Researcher: The target is the lactose phosphotransferase system repressor from Actinomycetes.

Target sequence: MTAQEPPQEPSQEPPQEPPQEPQRGARATRQQRQRLIVDHVLARGDASVAELTELTGVSLMTVHRDITELADRGILRKYHGGVSAQPSTVFESSSDFRLHAHADAKGALARAALDFLSPGMSLMLDDSTTALALARLLPRVGPMTVVTNYRLITEELRAAEDIRLILVGGEYSRTHDSWIGLSALEMIRSFSADLTVVSTSAMTADMTYHQEQEIVAIKRAMREAGSVSALLMDHSKVGRSALHRLDPVSAFDHVVLTPPVDEEVLAQLRQLTDVRIAD

Starting minibinder: GPLAEFRAVLATLTPDELRQFAAHHADDLEDAREMAQDIERGERQVATGILEDPDGMQPTAEQVEDGIRERDQFLRDLKQDAIRFRDQMRAQQ

A model of the two together, with the target as the first chain:
């Protein structure tokens, strides 16, 4: 038979998507290179242009363009001769920056938070990229209701047929990629969820913080709307503060942290609430 | 040179293949344009001694040459990417 009836892979496949990555040799993509820069700066706190040239293997002119783009996106802070990861105590980093930061730790926190979940529950998720990491696991848990104000969680879950998704609307914030404001706050207060999961910018042994008062109001209302509340925080946020106090640690029923955590801080936290180490 | 060689491979693509390649390599094509602009600016700055970027990069002649070597290698890599893309697309038929 000269006319084969193969499964006709090309004619039965989705719209023509050319292959990714196989068309590239050993060269790192712009995205891979910029991720390498961000990961390095986050790990060290800052880096000079010369360090980044050495790290990436690209020219100084290319590094300068990369850090300018990353700074324009709010991912890094550019200074003369280098870049810094130092976030403001008065302004939170953009959603895009937070998506790149500490991805492994957020995965560990999300997996540990599954211990608080059962099919059939209602779950309130804030606009944290840590909550997004949990949201990505929810279709595997089973039927549930999810309330969120975070655009990326709605995109993650909109096609999950077993999840009843409720979007908290209001004023859209481009920096946070979420809905905020008085209307959002009032809508949040109208719910009684089985569990609320929150992450914030900073905490000490007894208090939690955020840079922005309007975000504090939303996160506090979300915590109050849950019969049970869990705070998920990676280790980089412990031992820090910011301009606005959110809630005392004791207000959360569970606190989940990634290692390392100072043993004395951990002991103090455990006097206040249930503390779990994710990993 | 490397640009002419890359263009020669692109000329072997069908219009549909070219559209798909360009869509998948949009960032790479933008990088190539930006490298050319950086090199041109750097060459002017070396020749005049006048800093054109107020954010503080004044390249040396060696740094400009390094950028040229980077661009040339980038174009050779893109040529190979285009060849691999073409071969893979046609193997799917």
């Amino acid at each position: 038979m000269t006319a084969q009836e193969p499964p006709q892979e090309p004619s039965q496949e989705p719209p023509q998507e050319p292959p990714q990555e196989p068309q590239r040799g050993a060269r790192a993509t712009r995205q891979q290179r910029q991720r390498l820069i961000v990961d390095h700066v986050l790990a060290r706190g800052d880096a000079s242009v010369a360090e980044l040239t050495e790290l990436t293997g690209v020219s100084l002119m290319t590094v300068h363009r990369d850090i300018t783009e990353l700074a324009d996106r709010g991912i890094l802070r550019k200074y003369h001769g280098g870049v810094s990861a130092q976030p403001s105590t008065v302004f939170e980093s953009s959603s895009d920056f937070r998506l790149h930061a500490h991805a492994d730790a957020k995965g560990a926190l999300a997996r540990a938070a599954l211990d608080f979940l059962s099919p059939g529950m209602s779950l309130m998720l804030d606009d944290s990229t840590t909550a997004l990491a949990l949201a990505r696991l929810l279709p595997r848990v089973g039927p549930m209701t999810v309330v969120t104000n975070y655009r990326l969680i709605t995109e993650e879950l909109r096609a999950a047929e077993d999840i009843r998704l409720i979007l908290v609307g209001g004023e859209y914030s481009r920096t946070h990629d979420s809905w905020i404001g008085l209307s959002a706050l009032e809508m949040i207060r109208s719910f009684s969820a089985d569990l609320t999961v929150v992450s914030t910018s900073a905490m000490t042994a007894d208090m939690t913080y955020h840079q922005e008062q309007e975000i504090v109001a939303i996160k506090r209302a979300m915590r109050e709307a849950g019969s049970v509340s869990a705070l998920l925080m990676d280790h980089s946020k412990v031992g820090r503060s910011a301009l606005h106090r959110l809630d005392p640690v004791s207000a959360f029923d569970h606190v989940v942290l990634t290692p390392p955590v100072d043993e004395e801080v951990l002991a103090q936290l455990r006097q206040l609430t249930d503390v779990r180490i994710a990993d | 040179g490397p640009l002419a060689e890359f263009r020669a491979v692109l000329a072997t693509l069908t219009p549909d293949e070219l559209r798909q390649f360009a869509a998948h390599h949009a960032d790479d094509l933008e990088d190539a344009r930006e490298m050319a602009q950086d090199i041109e600016r750097g060459e002017r700055q070396v020749a005049t001694g006048i800093l054109e970027d107020p954010d503080g990069m004044q390249p040396t002649a060696e740094q400009v040459e390094d950028g040229i070597r980077e661009r040339d290698q980038f174009l050779r890599d893109l040529k190979q990417d285009a060849i691999r893309f073409r071969d893979q697309m046609r193997a799917q038929q």

Modeller: All structures and binding outcomes here are computed predictions, not measurements.

Researcher: The first mutant combines H24T and E34Y in the binder's second helix. His24 hydrogen-bonds through its backbone to target Arg24, and Glu34 forms salt bridges with target Arg30 and Arg65. Do these mutations make the binder less effective?

Modeller: No, it is predicted to be about equally effective, so the start remains the incumbent. Thr24 has no lasting contact, while Tyr34 rests against target Arg65. The binder shifts, bringing its Asp27 and Glu30 to target Arg30 and its Asp55 to target Lys78, which may offset the losses.

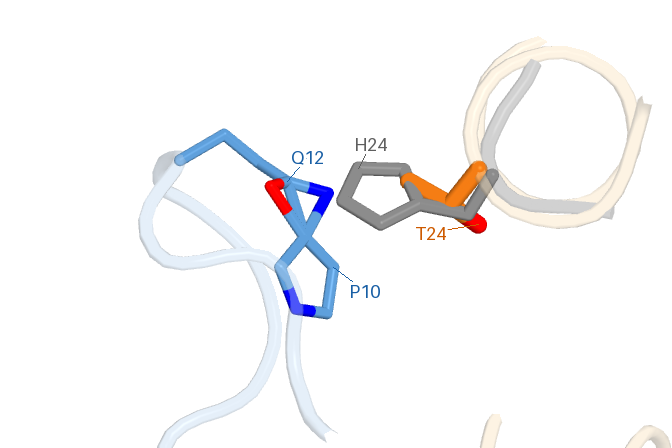
H24T near target Pro10 and Gln12, with the old binder overlaid on the new pose (old side chain gray, new orange, target blue). Throughout, dashed lines are the polar contacts of just the one model drawn; a bond that most other predictions lack is treated as absent in the text.

Researcher: Glu70, in the binder's third helix, lies against target Val58 and Ser59 and hydrogen-bonds to Ser59 and Thr62. Will the target be bound less tightly after E70W?

Modeller: Yes, far less tightly in the prediction, with no reliable placement of the binder. Tryptophan probably cannot replace a carboxylate that accepts hydrogen bonds from both backbone and hydroxyl groups.

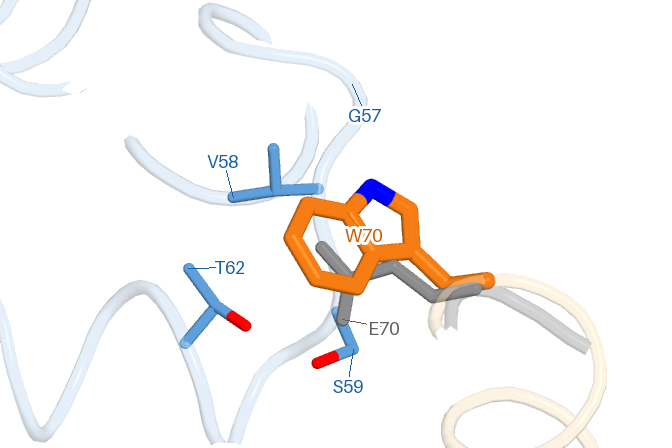
E70W overlaid on the incumbent's pose, with target Val58, Ser59 and Thr62.

Researcher: Gln63, in the same helix, only grazes target Leu60 and Met61. Where does Q63K stand against the incumbent?

Modeller: Far behind in predicted binding, without a dependable pose. Such light contacts don't explain this, though added positive charge may be unwelcome near an arginine-rich target.

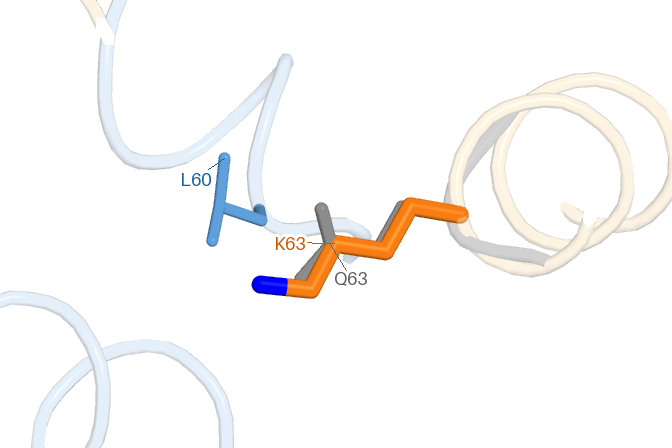
Q63K overlaid on the incumbent's pose, beside target Leu60.

Researcher: His25, in the binder's second helix, brushes target Arg24. What is your verdict on H25W?

Modeller: Favourable: predicted binding goes up, and this becomes the incumbent. Trp25 lies against target Pro22 and Arg24, probably because its broad ring offers more surface to proline and the arginine side chain. Binder His24 also reaches target Pro22, although binder Met57 loses contact with target Met61.

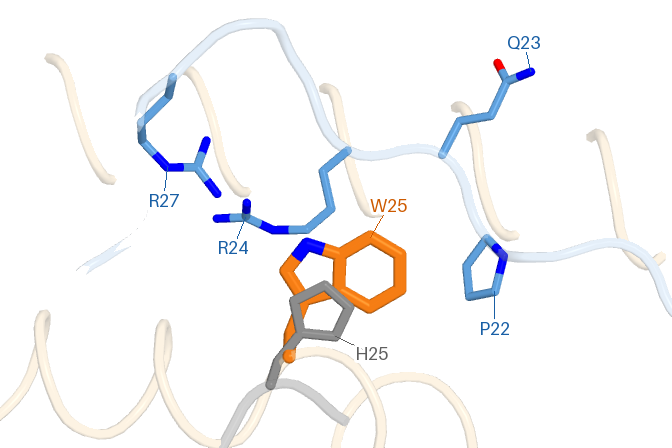
H25W with target Pro22, Gln23, Arg24 and Arg27.

Researcher: Asp31, further along that helix, sits against target Arg30 in a salt bridge. Does D31N make the binder less effective?

Modeller: Yes, it is predicted to be far less effective, and its position becomes uncertain. Asparagine is similar in size but neutral, suggesting that the charge matters.

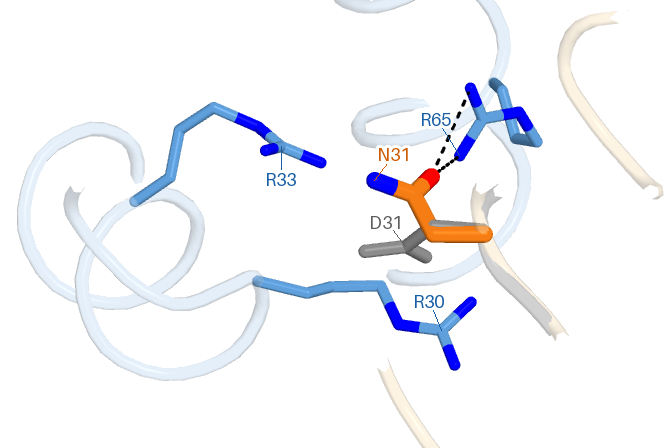
D31N with target Arg30, Arg33 and Arg65.

Researcher: Binder Trp25 covers target Pro22 and Arg24, while Gly67, in the binder's third helix, scarcely meets target Ser59 and Met61. Is binding less tight after W25D with G67M?

Modeller: Yes, the modelled binding is far weaker, with no trustworthy arrangement. Losing the ring may cost packing, and methionine may crowd the interface, but their effects can't be separated.

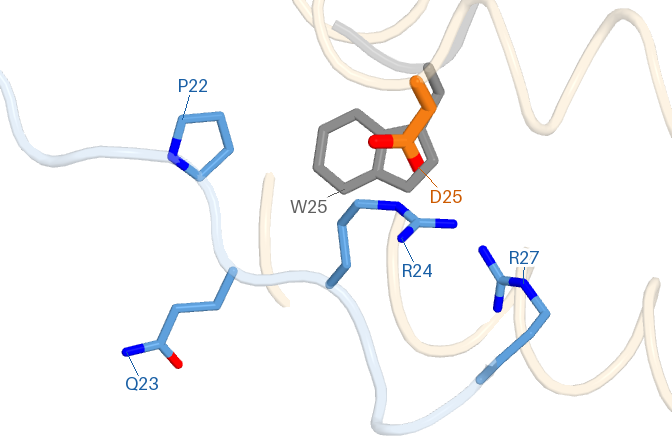
W25D overlaid on the incumbent's pose, near target Pro22 and Arg24.

Researcher: Binder Asp31 pairs with target Arg30, and Phe74, in the binder's third helix, leans on target Arg27. Where does D31T with F74Y stand?

Modeller: Far behind the incumbent in the prediction, and not reliably docked. As with D31N, losing the charge could be enough, so the effect of tyrosine's added hydroxyl is unknown.

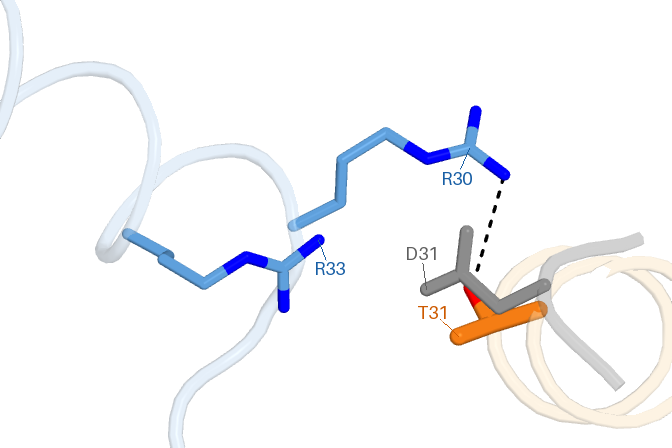
D31T with target Arg30 and Arg33.

Researcher: Met57, in a binder loop, touches target Leu60, and binder Gly67 skims target Ser59 and Met61. What verdict would you give M57F with G67A?

Modeller: Favourable: computed binding improves, and both join Trp25 in the incumbent. Phe57 spans target Leu60, Met61 and His64, and Ala67 meets target Met61. Binder Asp31 gains salt bridges to target Arg33 and Arg65, and binder Gln63 settles against target Leu60. The ring and methyl group plausibly fit this hydrophobic patch better, though neither can be credited alone.

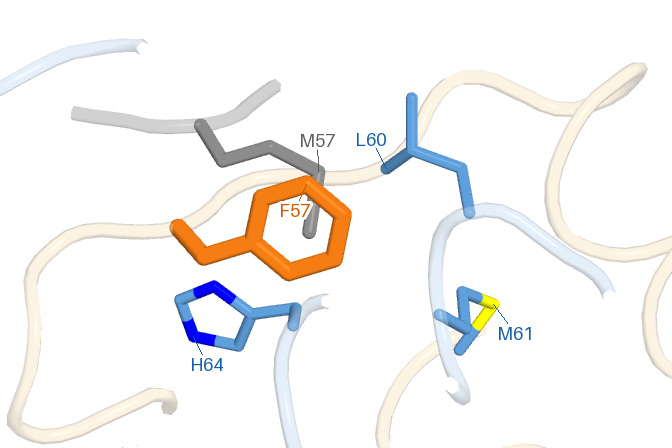
M57F with target Leu60, Met61 and His64.

Researcher: In the binder's second helix, Gln20 has no stable target contact, while His24 touches target Pro22 and hydrogen-bonds to target Arg24. Will Q20M with H24Y loosen binding?

Modeller: No, it is expected to be about equally tight, and the incumbent stays. Met20 finds no regular partner. Tyr24 keeps the Pro22 contact and hydrogen-bonds to the backbone of target Gln20 in place of the Arg24 bond, apparently an even trade.

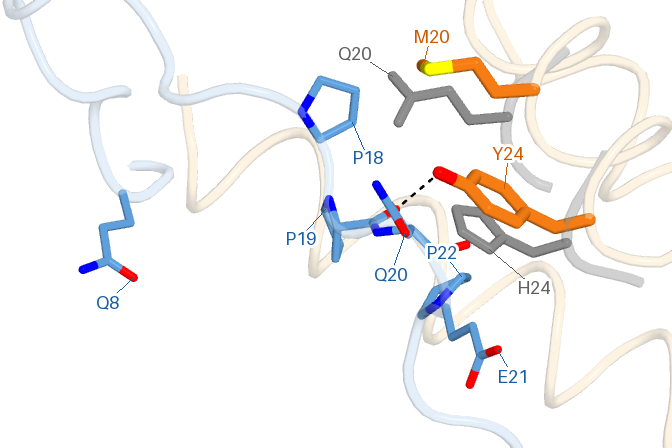
H24Y and Q20M with target Gln8 and Pro18 through Pro22.

Researcher: Binder Arg19, in that helix too, makes no persistent target contact. Where does R19H stand?

Modeller: About level in predicted binding, so it isn't kept. Histidine doesn't engage the target either, which probably explains the tolerance.

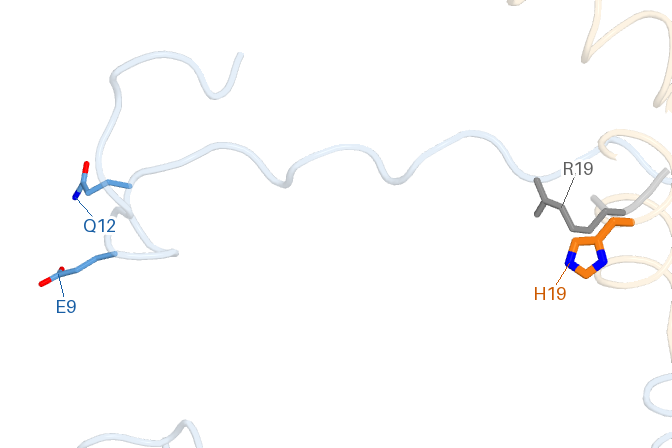
R19H with target Glu9 and Gln12.

Researcher: Ile39, in the binder's second helix, just reaches target Met61, while binder Phe57 covers target Leu60, Met61 and His64. How do you judge I39L with F57S?

Modeller: Unfavourable: predicted binding falls sharply, leaving no convincing pose. Small, polar serine probably forfeits the ring's packing, although I39L may contribute.

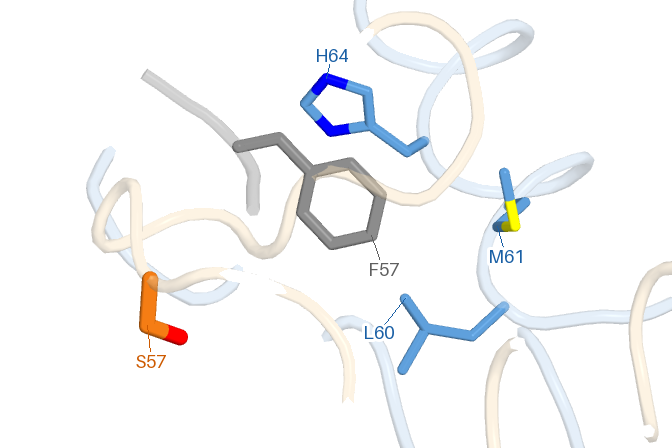
F57S overlaid on the incumbent's pose, with target Leu60, Met61 and His64.

Researcher: Binder Glu70 still hydrogen-bonds to target Ser59 and Thr62. Does E70F make the binder less effective?

Modeller: Yes, far less by prediction, and the complex is poorly defined. Like tryptophan, phenylalanine brings bulk and presumably leaves those hydrogen-bond donors unsatisfied.

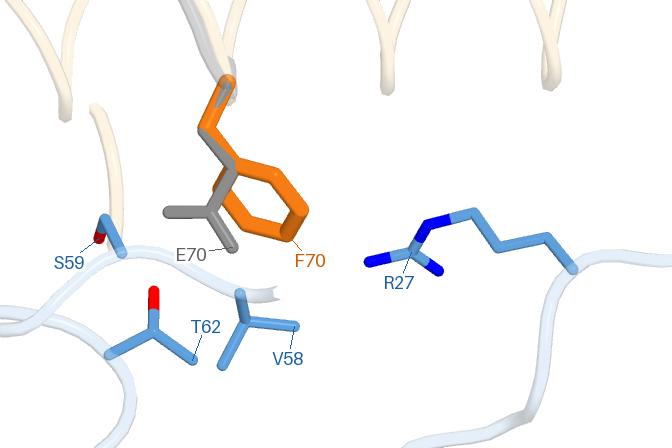
E70F overlaid on the incumbent's pose, with target Arg27, Val58, Ser59 and Thr62.

Researcher: Asp27, in the binder's second helix, hydrogen-bonds to target Gln31. Will the target be held less tightly after D27H with E70M, which replaces the partner of target Ser59 and Thr62?

Modeller: Yes, far less tightly as modelled, with no secure placement. Methionine is flexible and nearer glutamate's size, hinting that the missing carboxylate matters more than bulk, but D27H clouds that inference.

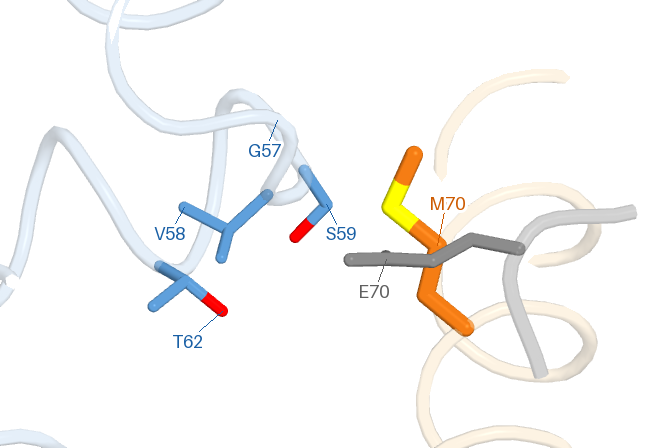
E70M with target Val58, Ser59 and Thr62.

Researcher: Asp53, in the binder's loop, makes only glancing contact with target His64. Where does D53Y stand?

Modeller: Far ahead in predicted binding, making it the incumbent. Tyr53 rests on target His64, where an aromatic ring likely packs better than a short carboxylate. Binder Asp55 gains a hydrogen bond to that histidine, binder Val64 meets target Met61, and binder Glu70 forms a salt bridge with target Arg27. Binder Glu34 lets go of target Arg65.

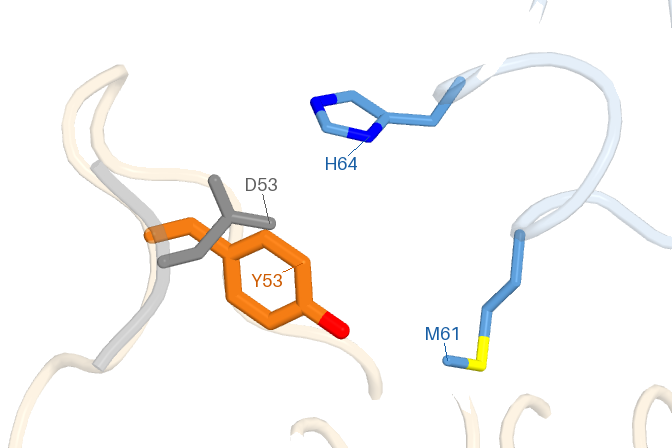
D53Y with target Met61 and His64.

Researcher: Asp38, in the binder's second helix, lies against target Arg65 and pairs with its charge. What is the verdict on D38A?

Modeller: Unfavourable: computed binding drops steeply, and no credible pose emerges. Alanine cannot form the salt bridge, which may matter especially now that binder Glu34 has left that arginine.

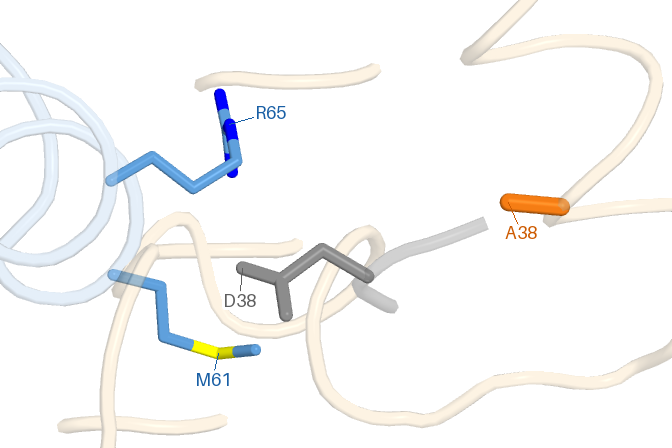
D38A overlaid on the incumbent's pose, with target Met61 and Arg65.

Researcher: Which design ranks best overall?

Modeller: The one carrying H25W, D53Y, M57F and G67A. It is predicted to bind far better than the start, with a confidently modelled interface.

Its sequence: GPLAEFRAVLATLTPDELRQFAAHWADDLEDAREMAQDIERGERQVATGILEYPDGFQPTAEQVEDAIRERDQFLRDLKQDAIRFRDQMRAQQ

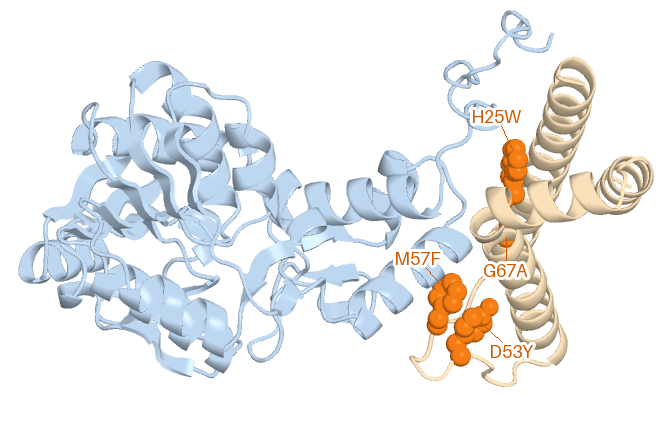
The whole final complex, with the target pale blue, the binder pale orange and side chains that differ from the start as orange spheres.

Researcher: What does this target want from a binder?

Modeller: The predictions favour acidic side chains facing its arginines, particularly binder Asp31 by target Arg30 and Arg33, and binder Asp38 by target Arg65. They also favour binder Glu70, whose carboxylate links target Ser59, Thr62 and Arg27.

Around these, they favour aromatic packing: binder Trp25 on target Pro22 and Arg24, binder Tyr53 on target His64, and binder Phe57, together with a small Ala67, on the patch around target Met61.

Binder positions 19, 20, 24 and 34 appear more tolerant. The predictions argue against neutralising binder positions 31, 38 or 70, or placing lysine at 63. Judging only from paired mutations, they also discourage small polar residues at 25 or 57 and a bulky one at 67.